# Fitting a nanobody to a Clostridium DUF2922 protein

How does a binder engage a surface where oily side chains lie among polar groups that water already satisfies? The target, a DUF2922 domain-containing protein from Clostridium, poses this problem across a strand, part of a helix and a loop. All structures and outcomes here are computed predictions, judged by a model's rating of the interface rather than by experiment.

Target: MEYILSMTFNTEGGKTTSLSITGVKNDITEEHVLALMDLIIEKNIFLVDSGSLISKNSAKLTQRVVTKYEVA

Starting nanobody: EVQLVESGGGLVQPGRSLTLSCAASGFTVDDLPTGWYRQAPGKQRELVAAIYRGIYQYADSVKGRFTISRDNAKNSIYLQMNSLRPEDTALYYCAARDHRINRYYWGQGTQVTVSS

The two are predicted to dock like this:
């Protein structure tokens, strides 16, 4: 079972940008996500398209389920 | 000295695939955010995809078609480009950012042309 966290930020240039993490645990909370997004803005380490990250826009957690069928 | 060397560009037909490679030296690709920008003639350079540890980014225009990956053993990043469109035509640059000194490092670019 794999969970993907997608976090979208507003930037100084007016565009949004998204950062995604694969392999997050399913017990991640909204409080954890908001704190992580704040830290990402504070550290300002990532590649950006249009200036610095300035605020949180949105976040989502997506569950990816892979079912493997034996075909032999 | 930091170097980024791109390869894999070329002329392809719409709907086809290409893989771009970027070999890095002077730093470990896992240690810095590293990725791909592109610039078409008359347009601003835009971020296409980036990776840093387990965190990745994609431009909306390429989501579902392009995949970035990293091979730490080869100190390289790759961009798998599927379902190529004419609007993907651009000079593609490998780039890395060292936020500690507010420095971007750039490759010289590899041309991708998608045309019939």
């Amino acid at each position: 079972m794999e969970y993907i966290l997608s976090m979208t930020f507003n930037t100084e240039g007016g565009k949004t940008t998204s950062l995604s993490i694969t392999g997050v645990k399913n017990d991640i909370t909204e409080e954890h996500v908001l704190a992580l997004m704040d830290l990402i803005i504070e550290k300002n380490i990532f590649l950006v398209d249009s200036g610095s990250l300035i605020s949180k826009n949105s976040a989502k957690l997506t569950q990816r389920v892979v079912t493997k069928y034996e075909v032999a | 000295e930091v170097q980024l060397v791109e390869s894999g560009g070329g002329l392809v037909q719409p709907g086809r695939s290409l893989t771009l490679s970027c070999a890095a030296s002077g730093f470990t690709v896992d240690d810095l955010p590293t990725g791909w920008y592109r610039q078409a003639p008359g347009k601003q350079r835009e971020l296409v995809a980036a990776i840093y540890r387990g965190i990745y980014q994609y431009a909306d225009s390429v989501k579902g078609r392009f995949t970035i990956s990293r091979d730490n053993a080869k100190n390289s990043i790759y961009l798998q480009m599927n379902s190529l469109r004419p609007e993907d035509t651009a000079l593609y640059y490998c780039a890395a950012r060292d936020h500690r000194i507010n420095r971007y490092y750039w490759g010289q670019g590899t041309q991708v042309t998608v045309s019939s």

Numbering is sequential along each chain, not by antibody convention. The target's strand spans T17 to I21 and its loop N44 to D49. Every edit is in the binder, and each mutant is made from and compared with the incumbent, the best design so far.

## CDR2 and its neighbours across the strand and loop

G54 in CDR2 only grazes target S20, I21 and T22. What does G54I do?

Result: The modelled interface improves, and this mutant becomes the incumbent. I54 rests against target I21, probably burying nonpolar surface that glycine leaves open.

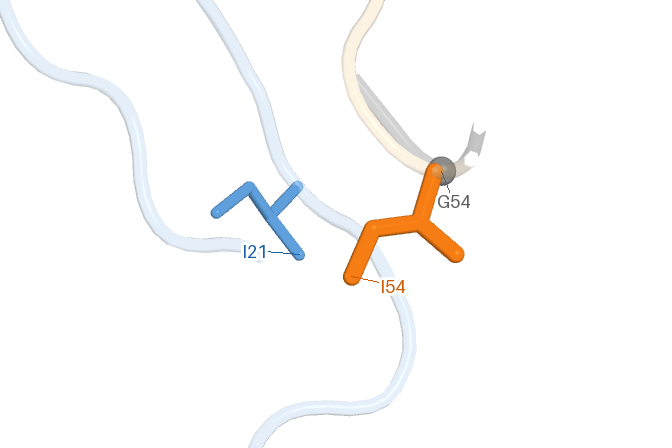
G54I beside target I21, with the old side chain gray, the new one orange and the target blue. Only one of the repeated predictions is pictured each time, with dashes for its possible hydrogen bonds; the text counts only contacts that most of the models share.

R97 in CDR3 hydrogen-bonds to the backbone of target N44 and F46, while I54 meets target I21. How does I54V+R97Q fare?

Result: It scores below the incumbent. V54 still reaches target I21, but Q97 trades the backbone bonds for contact with target L47, and several neighbouring contacts disappear. The lost bonds are a plausible cause, though neither edit is isolated.

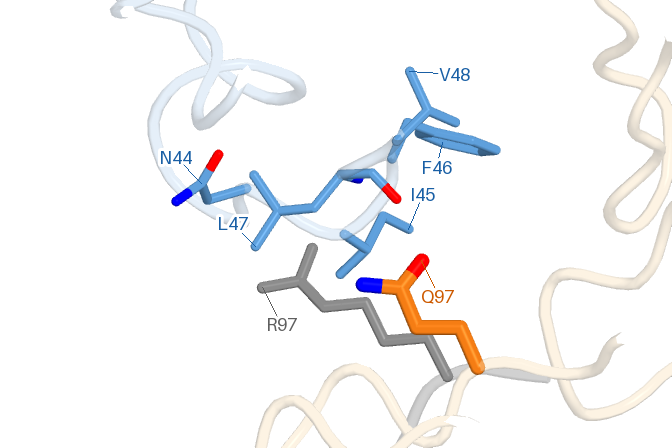
R97Q with target residues N44 through V48.

P33 in CDR1 touches target F46. Q57 in CDR2 lies against target L19 and bonds to the backbone of target L47. What follows from P33E+Q57N?

Result: The mutant is far inferior by the score, and the model cannot place it reliably. A charge beside phenylalanine or a shorter amide could contribute, but there are no dependable contacts to check.

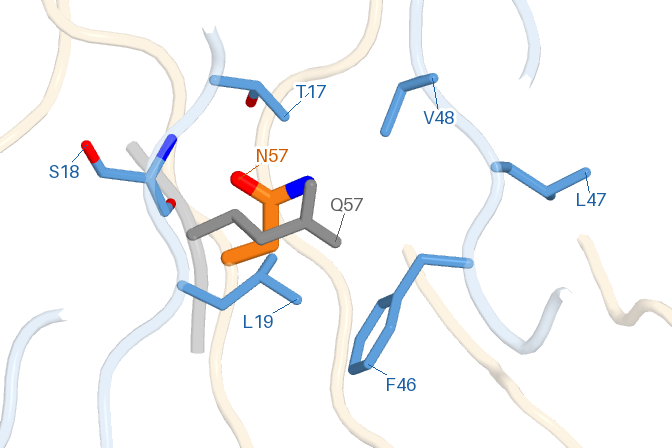
Q57N with target T17 to L19 and F46 to V48.

Y56 in CDR2 pairs its backbone with that of target S20 and touches target S20 and T22. With P33 still against target F46, what about P33E+Y56M?

Result: The modelled interface deteriorates. E33 keeps the F46 contact and M56 the backbone pairing. Contacts appear elsewhere, but binder Y37 and L47 lose their hydrogen bonds to the target loop. Stripping water from glutamate beside a nonpolar ring may be costly.

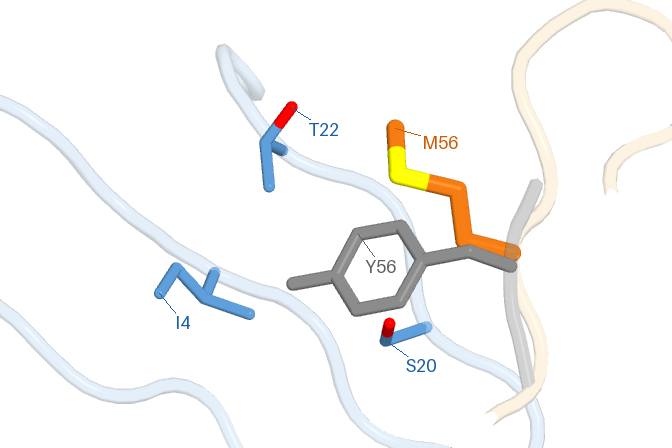
Y56M near target I4, S20 and T22.

Y56T puts a small polar side chain where the ring covers target S20 and T22. Does it matter?

Result: The score is about level, and the incumbent stays. T56 gives up the ring's packing but retains the backbone bond to target S20, suggesting that the main chain matters most here.

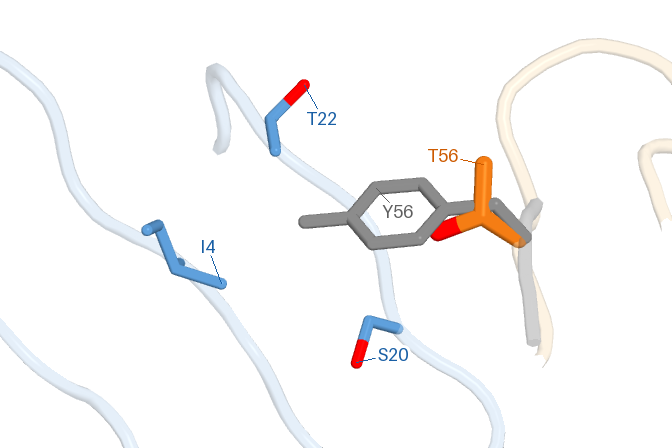
Y56T near target I4, S20 and T22.

Q57 bridges target L19 and the backbone of target L47. How does Q57W compare?

Result: It scores above the incumbent, so W57 joins I54. The backbone bond goes, but tryptophan contacts target L19, F46 and V48 and hydrogen-bonds to target T17. Its broad ring with a polar NH seems to suit this junction of strand and loop. Nearby, binder P33 shifts from target F46 to I45, and binder E46 approaches the like-charged target D49.

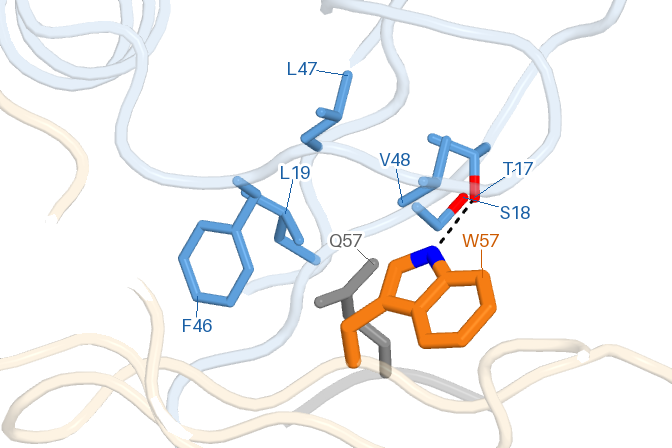
Q57W with target T17 to L19 and F46 to V48.

W57 now engages target T17, L19, F46 and V48. What happens with W57I, another hydrophobic residue?

Result: The modelled interface deteriorates sharply. I57 keeps target L19 and F46 but misses V48 and the T17 bond. Hydrophobicity alone apparently cannot replace tryptophan's reach and hydrogen bonding.

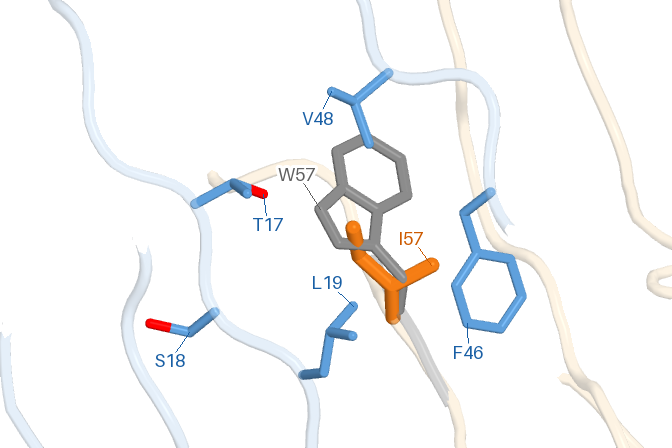
W57I with target T17, S18, L19, F46 and V48.

## The three CDRs around the target loop

Y52 in CDR2 lies against target I45 and F46. R97 now bonds to the backbone of target N44 and I45 and touches target L47. Where does Y52R+R97S land?

Result: It scores far below the incumbent, with no trustworthy bound arrangement. Losing the aromatic ring, the long hydrogen-bond donor or both could be responsible.

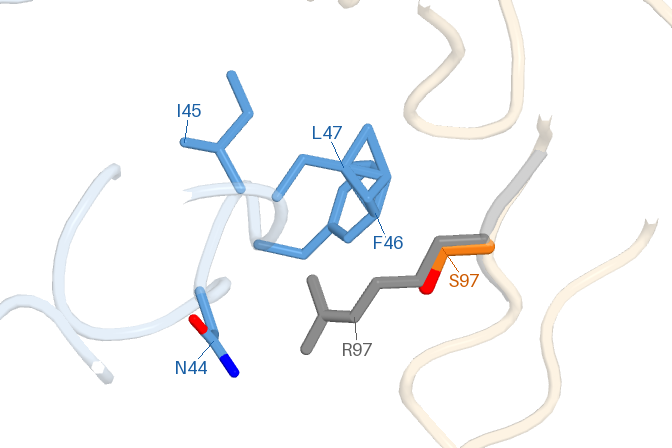
R97S with target N44 to L47.

P33 touches target I45, and R97 holds the loop backbone. How does P33V+R97K, which preserves the positive charge, perform?

Result: By the score, it is greatly inferior. V33 meets target I45 and F46, while K97 retains only the bond to target N44. Lysine may be unable to reproduce the bonding of arginine's forked tip, although valine's share is unknown.

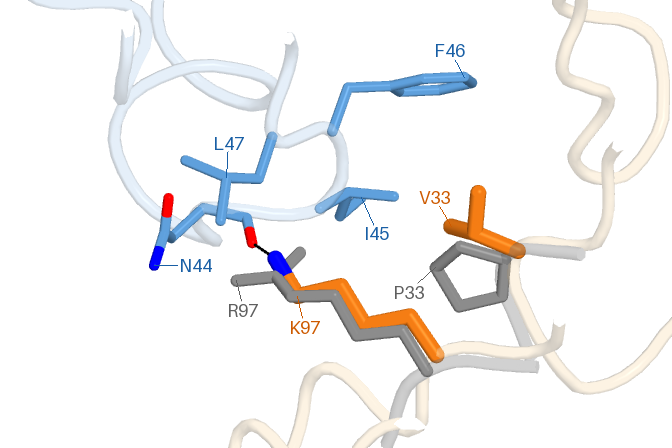
R97K and P33V with target N44 to L47.

I54 covers target I21, while R97 engages target N44, I45 and L47. What comes of I54G+R97T?

Result: The mutant falls far below the incumbent in score. G54 merely brushes the strand, and T97 finds no lasting partner. Both losses probably count, since isoleucine has already outscored glycine at 54.

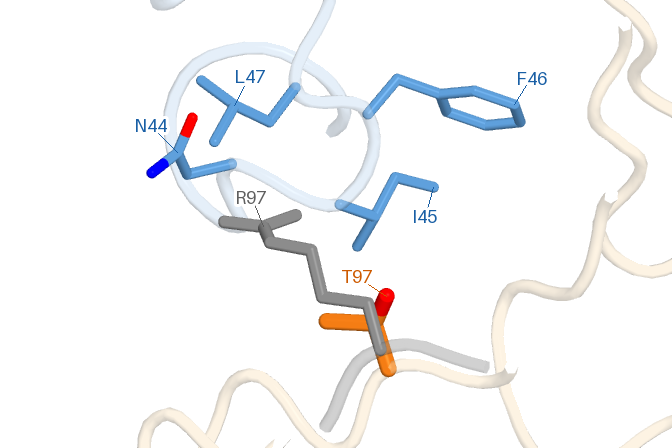
R97T with target N44 to L47.

## CDR2 along the strand edge

In this incumbent, Y56 contributes its backbone bond to target S20. What does Y56M do alone?

Result: The modelled interface rates about the same, and Y56 stays. M56 keeps the bond and adds contact with target T22, again suggesting a tolerant side-chain position.

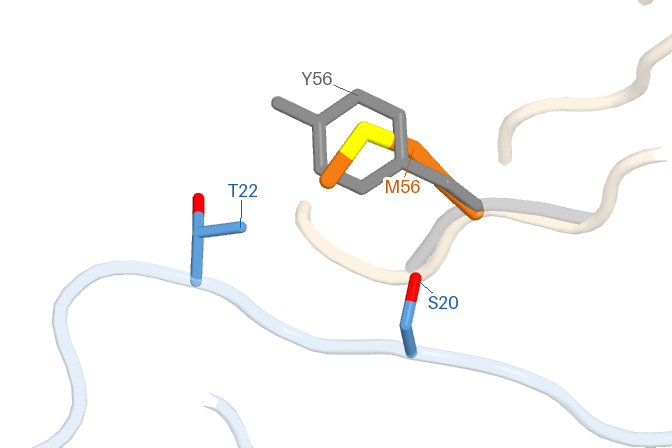
Y56M beside target S20 and T22.

## CDR1 and CDR3

L32 in CDR1 has no persistent contact with the target. Does the larger residue in L32Y change anything?

Result: The score hardly moves, and the edit is not kept. Y32 also finds no regular partner, so this position probably lies outside the interface.

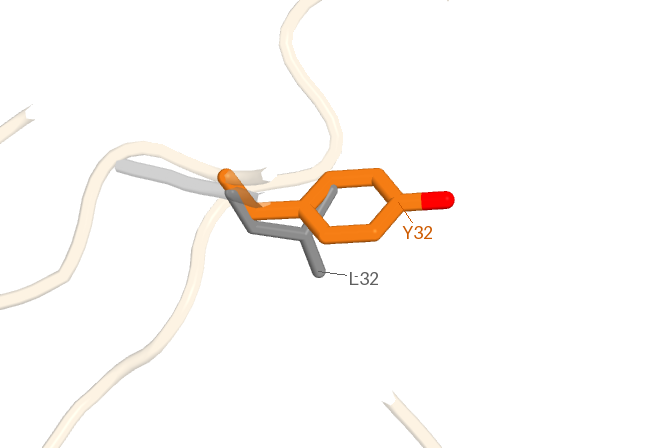
L32Y, with no target residue close enough to draw.

Y104 in CDR3 only skims target L47. What is the effect of Y104N?

Result: The modelled interface deteriorates greatly. N104 makes no sustained target contact, and binder R97 loses its bond to target I45. The ring may help position arginine, a role that its light direct contact would conceal.

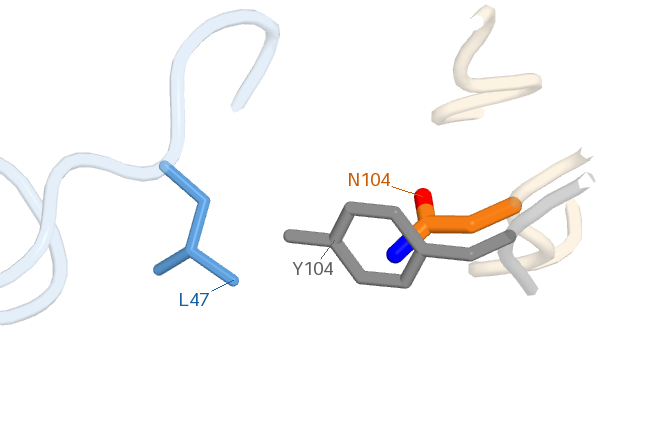
Y104N near target L47.

P33 meets target I45, and R97 bonds to target N44 and I45. How does the nonpolar pair P33I+R97V do?

Result: It is far inferior by the score, and its placement is uncertain. Valine's side chain cannot donate hydrogen bonds, a likely handicap. Every mutant replacing R97 has scored lower, but each also carries a second edit.

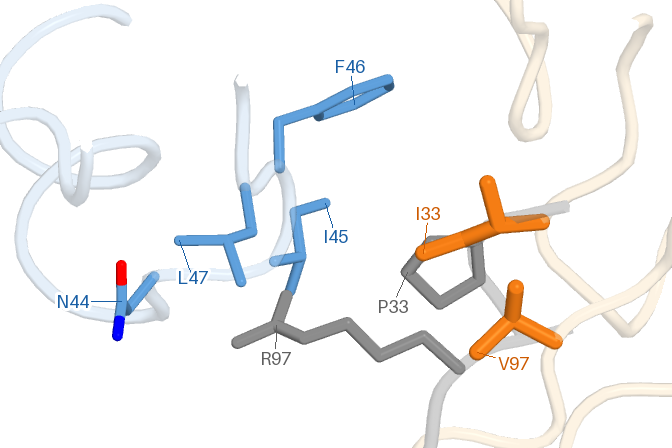
R97V and P33I with target N44 to L47.

## CDR2 and CDR1

W57 spans target T17, L19, F46 and V48. What does W57G bring?

Result: The mutant scores far below the incumbent. G57 makes only glancing contact with target S18 and L19, and binder I55 loses target I40. Framework contacts with the loop return, but apparently cannot compensate for the missing ring.

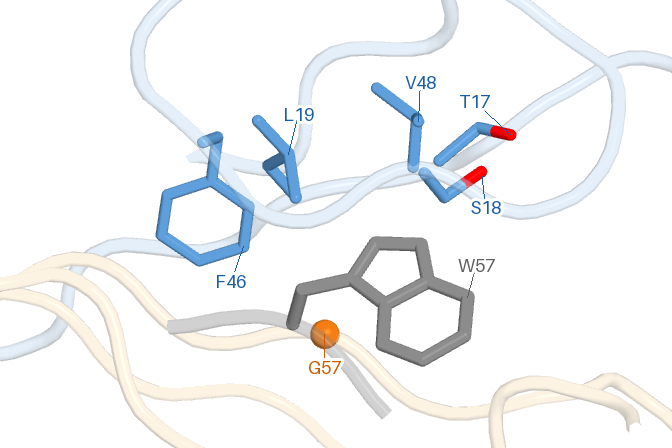
W57G with target T17, S18, L19, F46 and V48.

P33 sits against target I45, and Y56 pairs with the backbone of target S20. What about P33M+Y56T?

Result: It is superior by the score and becomes the incumbent. M33 reaches both target I45 and F46, T56 keeps the pairing and adds a hydrogen bond to the S20 backbone, and binder Y104 settles against target L47. Flexible, nonpolar methionine plausibly suits this patch. Y56T alone is neutral in an earlier background, but neither edit is isolated in this one.

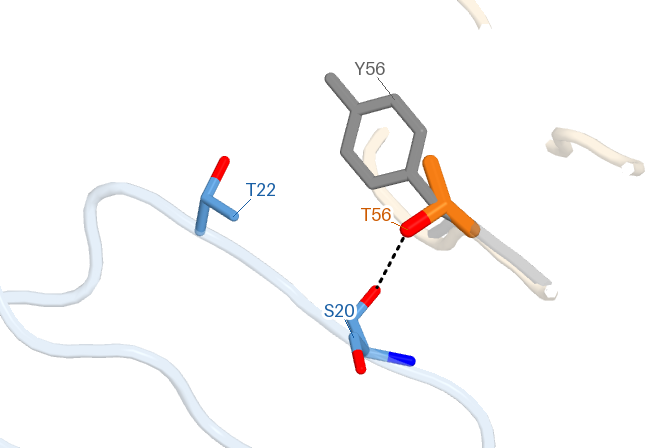
Y56T beside target S20 and T22.

T28 in CDR1 has no regular target partner. How does T28S fare?

Result: It scores about level with the incumbent, which stays. S28 likewise remains unengaged, so the missing methyl group probably matters little.

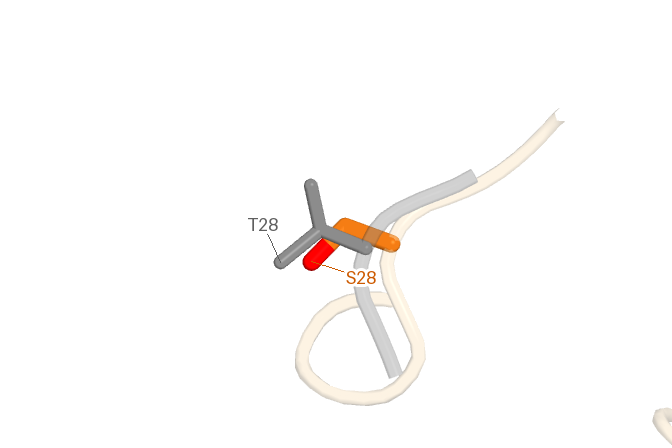
T28S, with no target residue close enough to draw.

## The whole interface

The best design overall carries P33M+G54I+Y56T+Q57W. It scores far above the start, and its interface is predicted with confidence.

Final nanobody: EVQLVESGGGLVQPGRSLTLSCAASGFTVDDLMTGWYRQAPGKQRELVAAIYRIITWYADSVKGRFTISRDNAKNSIYLQMNSLRPEDTALYYCAARDHRINRYYWGQGTQVTVSS

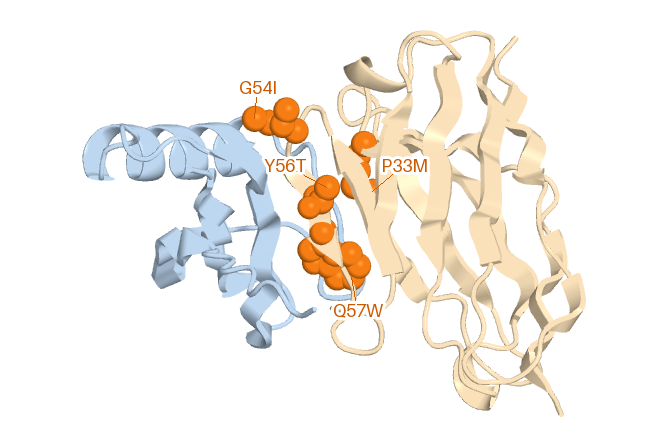
The final complex, with the target pale blue, the binder pale orange and side chains changed from the start as orange spheres.

Along the target strand, the predictions favor nonpolar cover combined with backbone pairing. Binder I54 covers target I21, and I55 reaches target L19, I21, I40 and F46. Position 56 pairs with target S20 whether it holds tyrosine, methionine or threonine. Position 57 does best with tryptophan, which spans strand and loop while bonding to target T17.

At the target loop, they favor uncharged packing around I45 and F46, supplied by binder M33 and Y52 alongside the untested A50 and H99. Arginine at 97 offers a long donor to the loop backbone, with an aromatic ring at 104 as its likely support, while binder L47 meets target V48 and D49.

The predictions argue against shrinking 57, returning 54 to glycine or removing the ring at 104. Less certainly, because the evidence comes from paired edits, they also discourage glutamate at 33, arginine at 52 and replacing R97, even with lysine.